Q: The target is pyridoxamine 5'-phosphate oxidase from Aquificota: MLPKELFDLMRELSIFPAVLATVDAGGDMHQTFITWLYPIEQNLIRMALSSNSKSAQNMIQTQKASLFFFAPNTAIACYGSVRLVKERIESVKFPVNVFEMEVQKVENCLFPGGTVLGVVPFMHTGNLQKAAELDSLVLEALKG

The starting nanobody, numbered sequentially along its chain, is: EVQLVESGGGLVQAGGSLRLSCVASGITSRYYQMAWYRQPPGNERDWVATIVFDVTLYADSVKGRFTVSRDNAKNTLYLQMNSLEPEDTATYYCWDYKRIIWGQGTLVTVSS

Here is the predicted structure of the unmutated complex.
């Protein structure tokens, strides 16, 4: 299960920078940066990404994923099975899949003698109003 | 209802300094992204500076001259503006990412 402090922080921030790792049917690894994440429960995480992305295609094929999180005093990997729960978010103008990961294993990756000072700082660089509105629409879809 | 109110604008000569404040009518957190933008007369709104956690970022045109900071106890975002130039003349707005709101703006005029 997700640590409670991380779970609470992810729900407070609305979007949360993380690394998503997936694998295709041939065993080839893929990693990407994502922000559209919301933990429904400490063992249940929803995520959204473009339906055309390699990560979405991999998760449809192999139903496996890992999420890596940085937060204050935290570096953890979550592993689990994923399922597609929405093919599209109706309020979003381009095709976005919603996946749900059931967390099966949590690994503490923080080593003795070091710590993480915070979450990865993230900002939008384009139309800020449109970006914030899109994030809000996606977040609502993840909660429902 | 959450509102942002900017203050501290005014007329200043080139080379001078001003400190802008943006007071939020709600609870703020060091986790929330807040930013300053400016709109020069007859132009579009341009990004100036962003603060999220303890990280600050600046537009190239203001690096080394402007400093963004915040006081979460006072729900206040600041913009310290030094070595002001006539090109800095604009209405300055603060922006709250999570609440998706803008302040009403405060006018800064830099005379040559």
């Amino acid at each position: 299960m997700l640590p409670k402090e991380l779970f609470d922080l992810m729900r407070e921030l609305s979007i949360f920078p993380a690394v998503l790792a997936t694998v295709d049917a041939g065993g080839d690894m893929h990693q990407t940066f994502i922000t559209w994440l919301y933990p429904i429960e400490q063992n249940l995480i929803r995520m959204a990404l473009s339906s055309n992305s390699k990560s979405a295609q991999n998760m449809i094929q192999t139903q496996k994923a890992s999420l890596f999180f940085f937060a204050p005093n935290t570096a953890i990997a979550c592993y689990g099975s994923v399922r597609l729960v929405k093919e599209r978010i109706e309020s979003v103008k381009f095709p976005v899949n919603v996946f749900e990961m059931e967390v099966q294993k949590v690994e503490n990756c923080l080593f003795p003698g070091g710590t993480v000072l915070g979450v990865v700082p993230f900002m939008h660089t384009g139309n800020l109003q449109k970006a914030a509105e899109l994030d809000s629409l996606v977040l609502e879809a993840l909660k429902g | 209802e959450v509102q942002l109110v900017e203050s501290g604008g005014g007329l200043v000569q080139a080379g001078g300094s001003l400190r802008l404040s943006c007071v939020a009518s709600g609870i703020t957190s060091r986790y929330y992204q807040m930013a300053w933008y400016r709109q020069p007369p007859g132009n579009e709104r341009d990004w100036v500076a962003t603060i999220v956690f303890d990280v600050t970022l600046y537009a190239d045109s203001v690096k080394g001259r402007f400093t963004v900071s915040r006081d979460n106890a006072k729900n206040t975002l600041y913009l310290q503006m030094n070595s002001l130039e006539p090109e800095d003349t604009a209405t300055y707005y603060c922006w709250d990412y999570k609440r998706i709101i803008w302040g009403q703006g405060t006018l800064v005029t830099v005379s040559s």

A: All structures and binding effects here are computed predictions, not measurements.

Q: What does Y31L do in the binder's CDR1?

A: It is predicted to be advantageous and becomes the baseline. Tyr31 rests against target Leu9 and Leu13, whereas Leu31 has no lasting contact. The benefit may be indirect: binder Tyr32 and Phe53 now reach target Leu13, and Tyr32 hydrogen-bonds to target Glu12, although some packing on target Met123 and His124 goes.

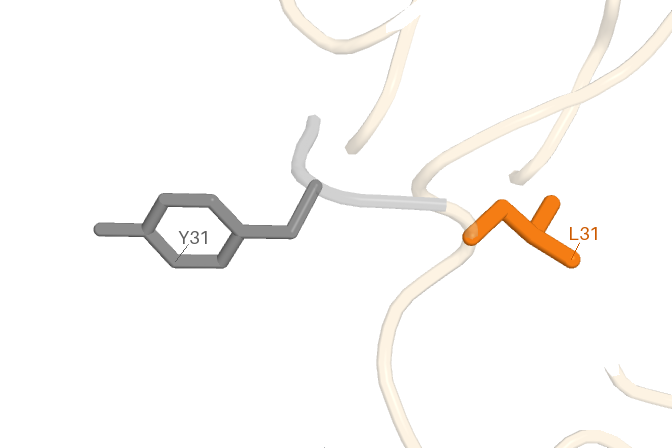
Y31L, with the old binder overlaid on the new pose: old side chain gray, new orange, and target residues (none close enough here) blue. In every panel, a dashed line is a polar contact in that particular model; the description keeps to bonds found in a majority of the models.

Q: And Y97F, in CDR3?

A: The mutant is far less likely to bind, by the model. Tyr97 lies against target Ser14, Ala132 and Asp135, and hydrogen-bonds to Asp135. Phenylalanine lacks the hydroxyl, a plausible cause, but the mutant cannot be placed reliably.

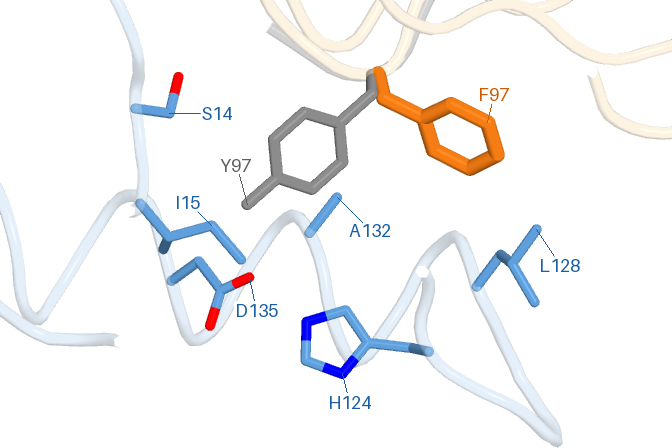
Y97F overlaid on the baseline pose, near target Ser14, Ala132 and Asp135.

Q: What about Y32R in CDR1?

A: This change is predicted to be damaging. Arg32 forms a salt bridge with target Glu12 but gives up the tyrosine's packing against Glu12 and Leu13. Pairing charges apparently does not make up for that.

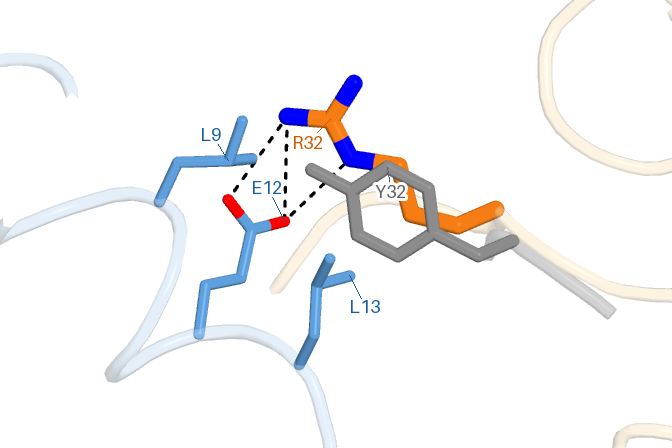
Y32R beside target Leu9, Glu12 and Leu13.

Q: How does R30Y+F53L fare?

A: It is predicted to be tolerated, with no clear gain, so the baseline stays. In CDR1, Tyr30 trades a salt bridge to target Glu12 for a backbone hydrogen bond and packing on Glu12 and Leu13. In CDR2, Leu53 keeps target Val119 but exchanges Leu13 for Pro121.

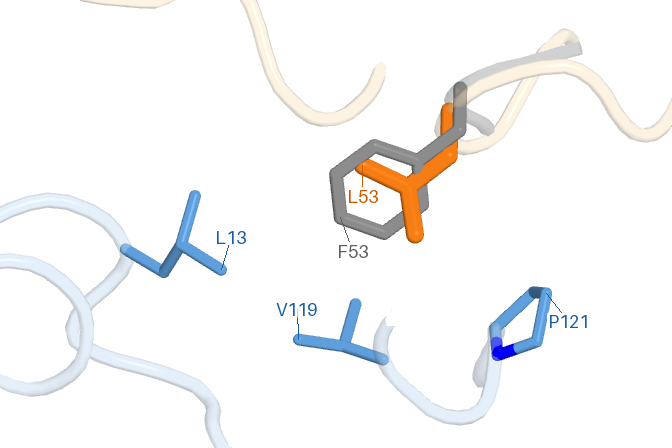
F53L near target Leu13, Val119 and Pro121.

Q: What happens with I100Y in CDR3?

A: Binding becomes much less likely, by the model. Ile100 sits against Ala132 and Glu133 on a target helix. A tyrosine may be too bulky there, though no dependable pose is available to show it.

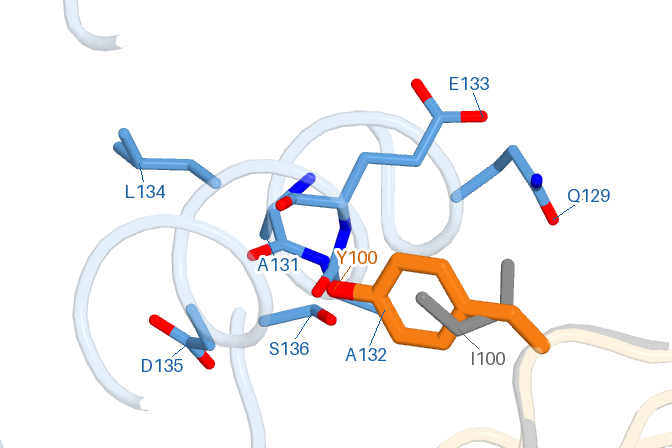
I100Y overlaid on the baseline pose, near target Ala132, Glu133 and Ser136.

Q: And F53W?

A: The prediction is neutral, and Phe53 stays. The larger ring keeps target Leu13 and Val119 and adds Pro121, while binder Tyr32 loses its hold on target Glu12. This hydrophobic patch seems to accept extra bulk without rewarding it.

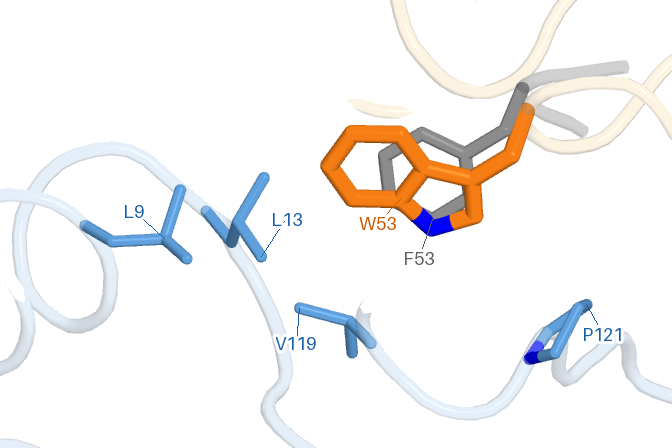
F53W with target Leu9, Leu13, Val119 and Pro121.

Q: What does S29I+Y32Q do in CDR1?

A: The pair is predicted to be highly advantageous and becomes the baseline. Ser29 only grazes target Glu12, and Ile29 has no stable partner. Gln32 replaces the tyrosine's contacts with hydrogen bonds to target Ser14 and the Glu12 backbone. Binder Gln33 and Tyr97 also gain hydrogen bonds, to target Ser14 and His124 respectively. An amide plausibly suits this polar stretch, but neither change can be credited alone.

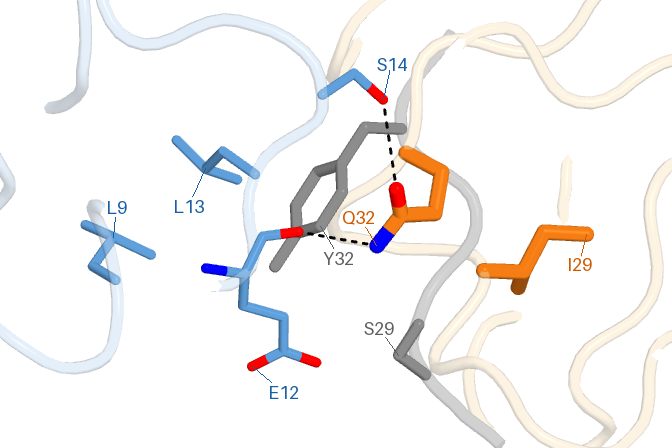
S29I+Y32Q near target Glu12, Leu13 and Ser14.

Q: What about Q33N, next door?

A: It is predicted to be severely damaging. Gln33 makes a backbone hydrogen bond with target Ser14 and also bonds to the backbone of target Phe122, while Asn33 merely brushes Ser14. One carbon shorter, it probably cannot bridge the two target loops.

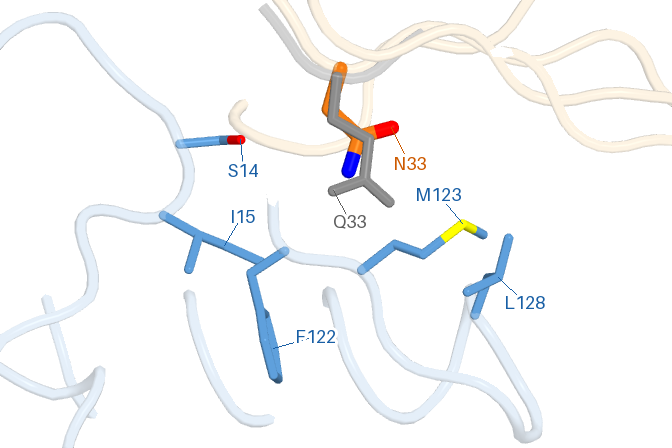
Q33N among target Ser14, Phe122 and Met123.

Q: And L57V in CDR2?

A: This mutant is more likely to bind, by the model, and is the new baseline. Both side chains contact target Met123, but with valine, binder Gln33 packs there too. The smaller residue may let its neighbors settle around the methionine.

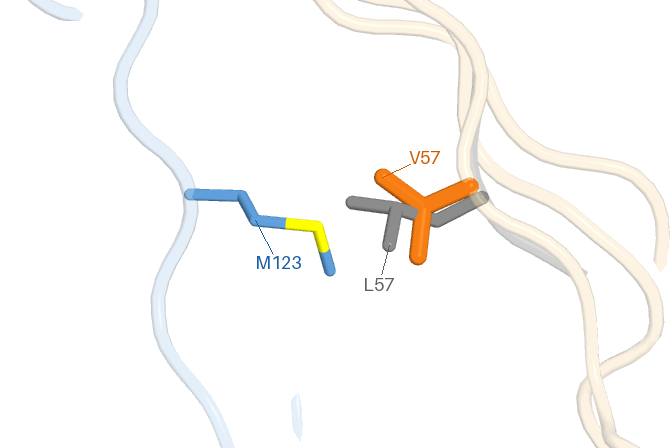
L57V beside target Met123.

Q: How does Y97D turn out?

A: Heavy damage is predicted. Tyr97 now nestles among target Ile15, His124, Ala131, Ala132 and Asp135, hydrogen-bonding to His124, Asp135 and both alanine backbones. Asp97 manages only a hydrogen bond to target Ser14. It likely leaves the site unfilled, and Asp135 may repel its charge.

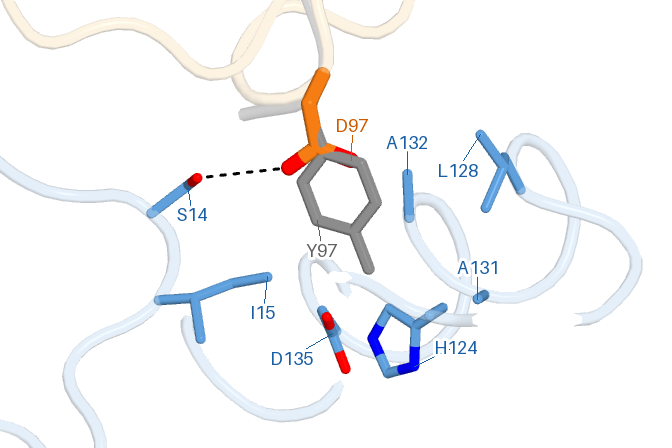
Y97D with target Ser14, Ile15, His124 and Asp135.

Q: What of Q32K+F53L?

A: The mutant is less likely to bind, by the model. Lys32 hardly reaches target Glu12 and Ser14, losing the glutamine's hydrogen bonds, whereas Leu53 retains target Leu13, Val119 and Pro121. That points toward Q32K, although the changes are not separated.

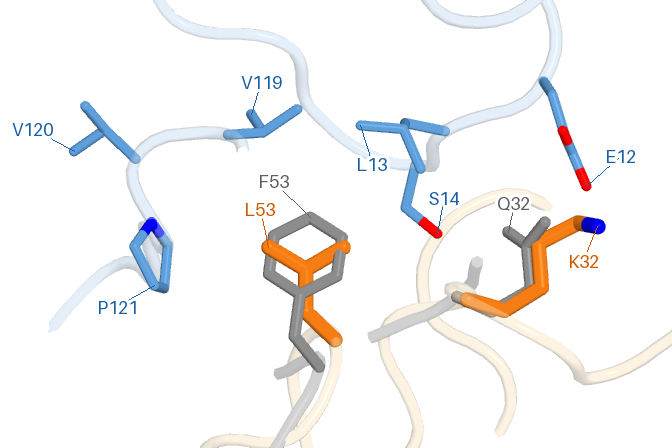
Q32K+F53L near target Glu12, Ser14, Val119 and Pro121.

Q: And W95V in CDR3?

A: It is predicted to be very damaging. Trp95 covers Leu128, Gln129 and Ala132 on the target helix. Val95 makes no sustained contact, presumably because it is too short to reach that surface.

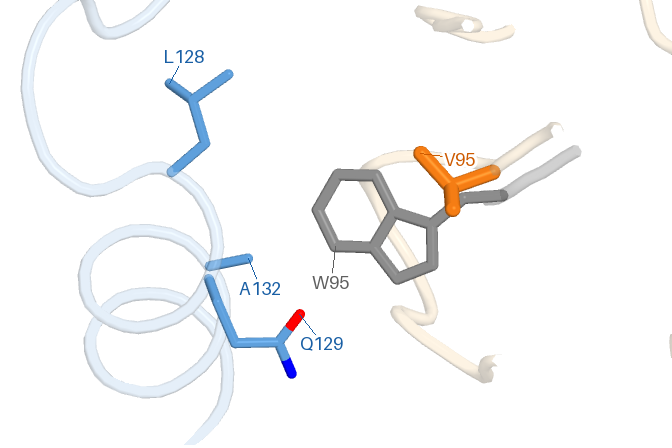
W95V facing target Leu128, Gln129 and Ala132.

Q: What does Y97F do on the present baseline?

A: Again, binding is far less likely, by the model. Phe97 keeps most of the ring's packing but loses target Asp135 and all the tyrosine's hydrogen bonds. Binder Gln32 and Gln33 also release target Ser14. The hydroxyl, the only chemical difference, therefore appears crucial.

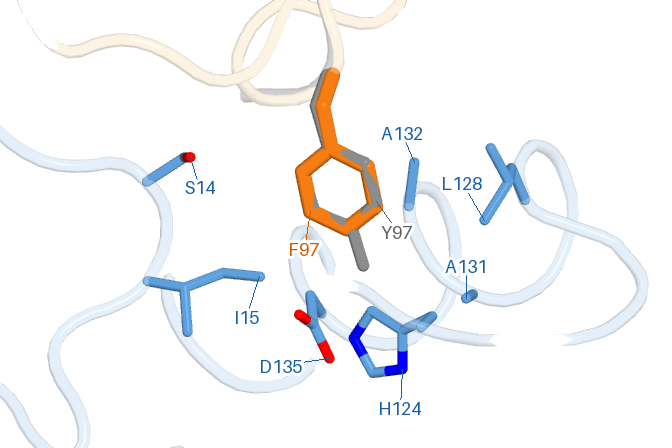
Y97F among target Ile15, His124, Ala132 and Asp135.

Q: How about L31T?

A: It is predicted to be tolerated without clear benefit, so Leu31 remains. Thr31 preserves the packing against target Glu12 and Leu13 and adds a hydrogen bond to Glu12, which may simply replace one to water.

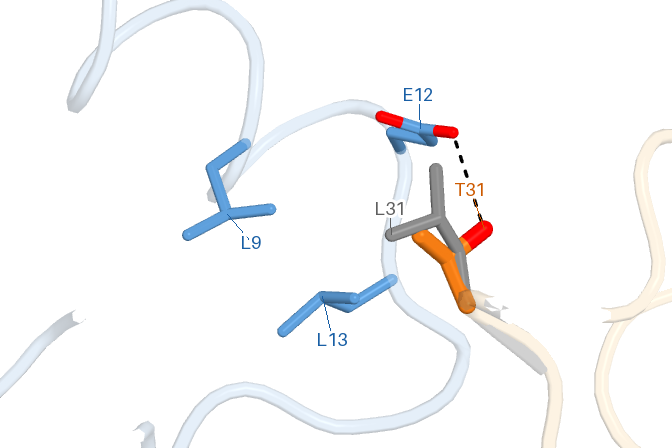
L31T beside target Leu9, Glu12 and Leu13.

Q: And Y97V?

A: The model makes this mutant much less likely to bind. Val97 just skims target Ala132, with the tyrosine's packing and hydrogen bonds gone. A small hydrophobic group seems unable to supply either.

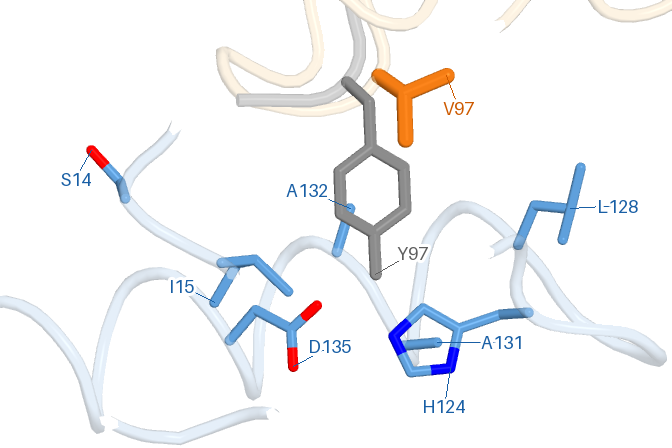
Y97V near target His124, Ala132 and Asp135.

Q: What does K98Q do in CDR3?

A: It is predicted to be strongly damaging. Lys98 hydrogen-bonds to the backbone of target Arg11 and Glu12 and leans on Ser14. Gln98 keeps only the Ser14 contact. Lysine's reach and positive charge probably suit the carbonyls at the end of this target helix.

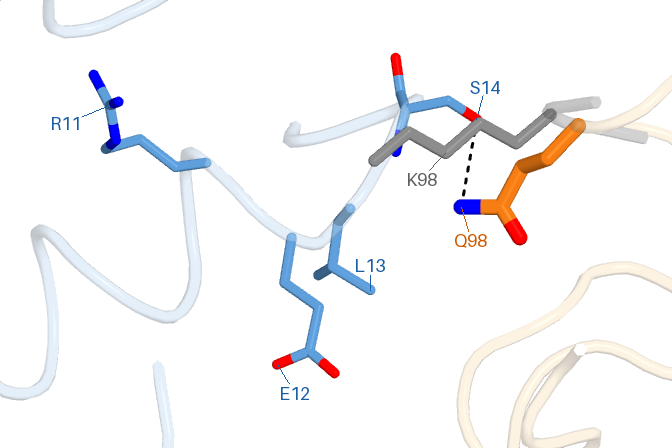
K98Q with target Arg11, Glu12 and Ser14.

Q: And K98L?

A: This too leaves binding far less likely, by the model. Leu98 meets target Leu139 instead, and its side chain cannot form hydrogen bonds. As with K98Q, binder Gln32 and Gln33 lose their bonds to target Ser14, suggesting that Lys98 helps hold that network together.

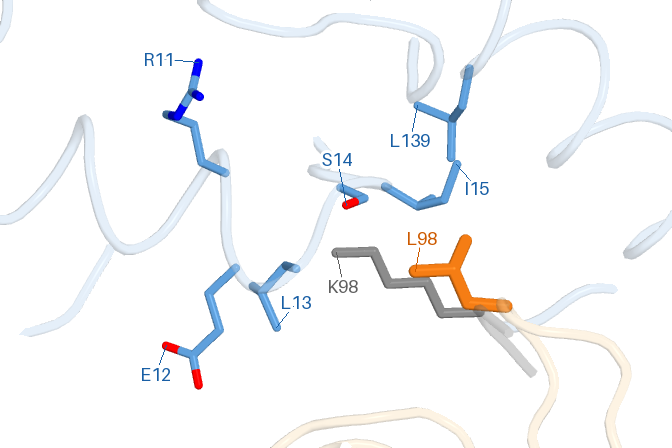
K98L near target Arg11, Glu12, Ser14 and Leu139.

Q: Which design comes out best overall?

A: Y31L+S29I+Y32Q+L57V, which by the model is far more likely to bind than the start and has a confidently predicted interface: EVQLVESGGGLVQAGGSLRLSCVASGITIRLQQMAWYRQPPGNERDWVATIVFDVTVYADSVKGRFTVSRDNAKNTLYLQMNSLEPEDTATYYCWDYKRIIWGQGTLVTVSS

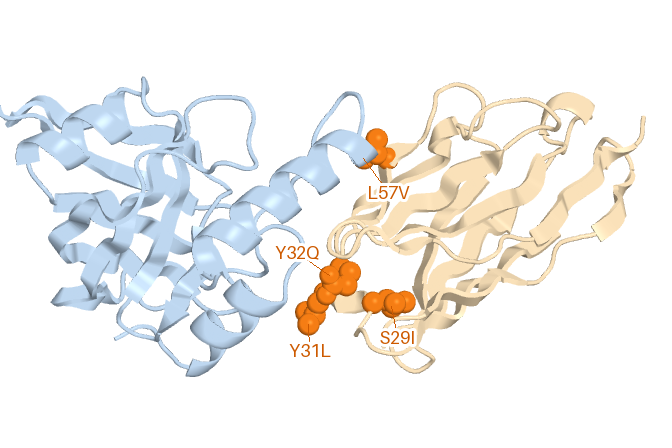
The final complex, with the target pale blue, the binder pale orange and side chains changed from the start as orange spheres.

Q: What does this target want from a binder?

A: The predictions favor keeping CDR3 intact: broad Trp95 and aliphatic Ile100 against the target helix around Ala132, Tyr97 with both ring and hydroxyl near target His124 and Asp135, and Lys98 reaching the backbone of target Arg11 and Glu12. In CDR1, they favor Gln32 (seen only together with Ile29) and Gln33, bonding to target Glu12, Ser14 and Phe122.

In CDR2, they favor hydrophobic side chains, with compact Val57 on target Met123. There is some freedom at binder position 53, which accepts phenylalanine or tryptophan, and at 31, which accepts leucine or threonine. They argue against shortening binder Gln33 or Trp95, replacing Tyr97 or Lys98, putting tyrosine at 100, or placing a positive charge at 32 merely because target Glu12 is nearby.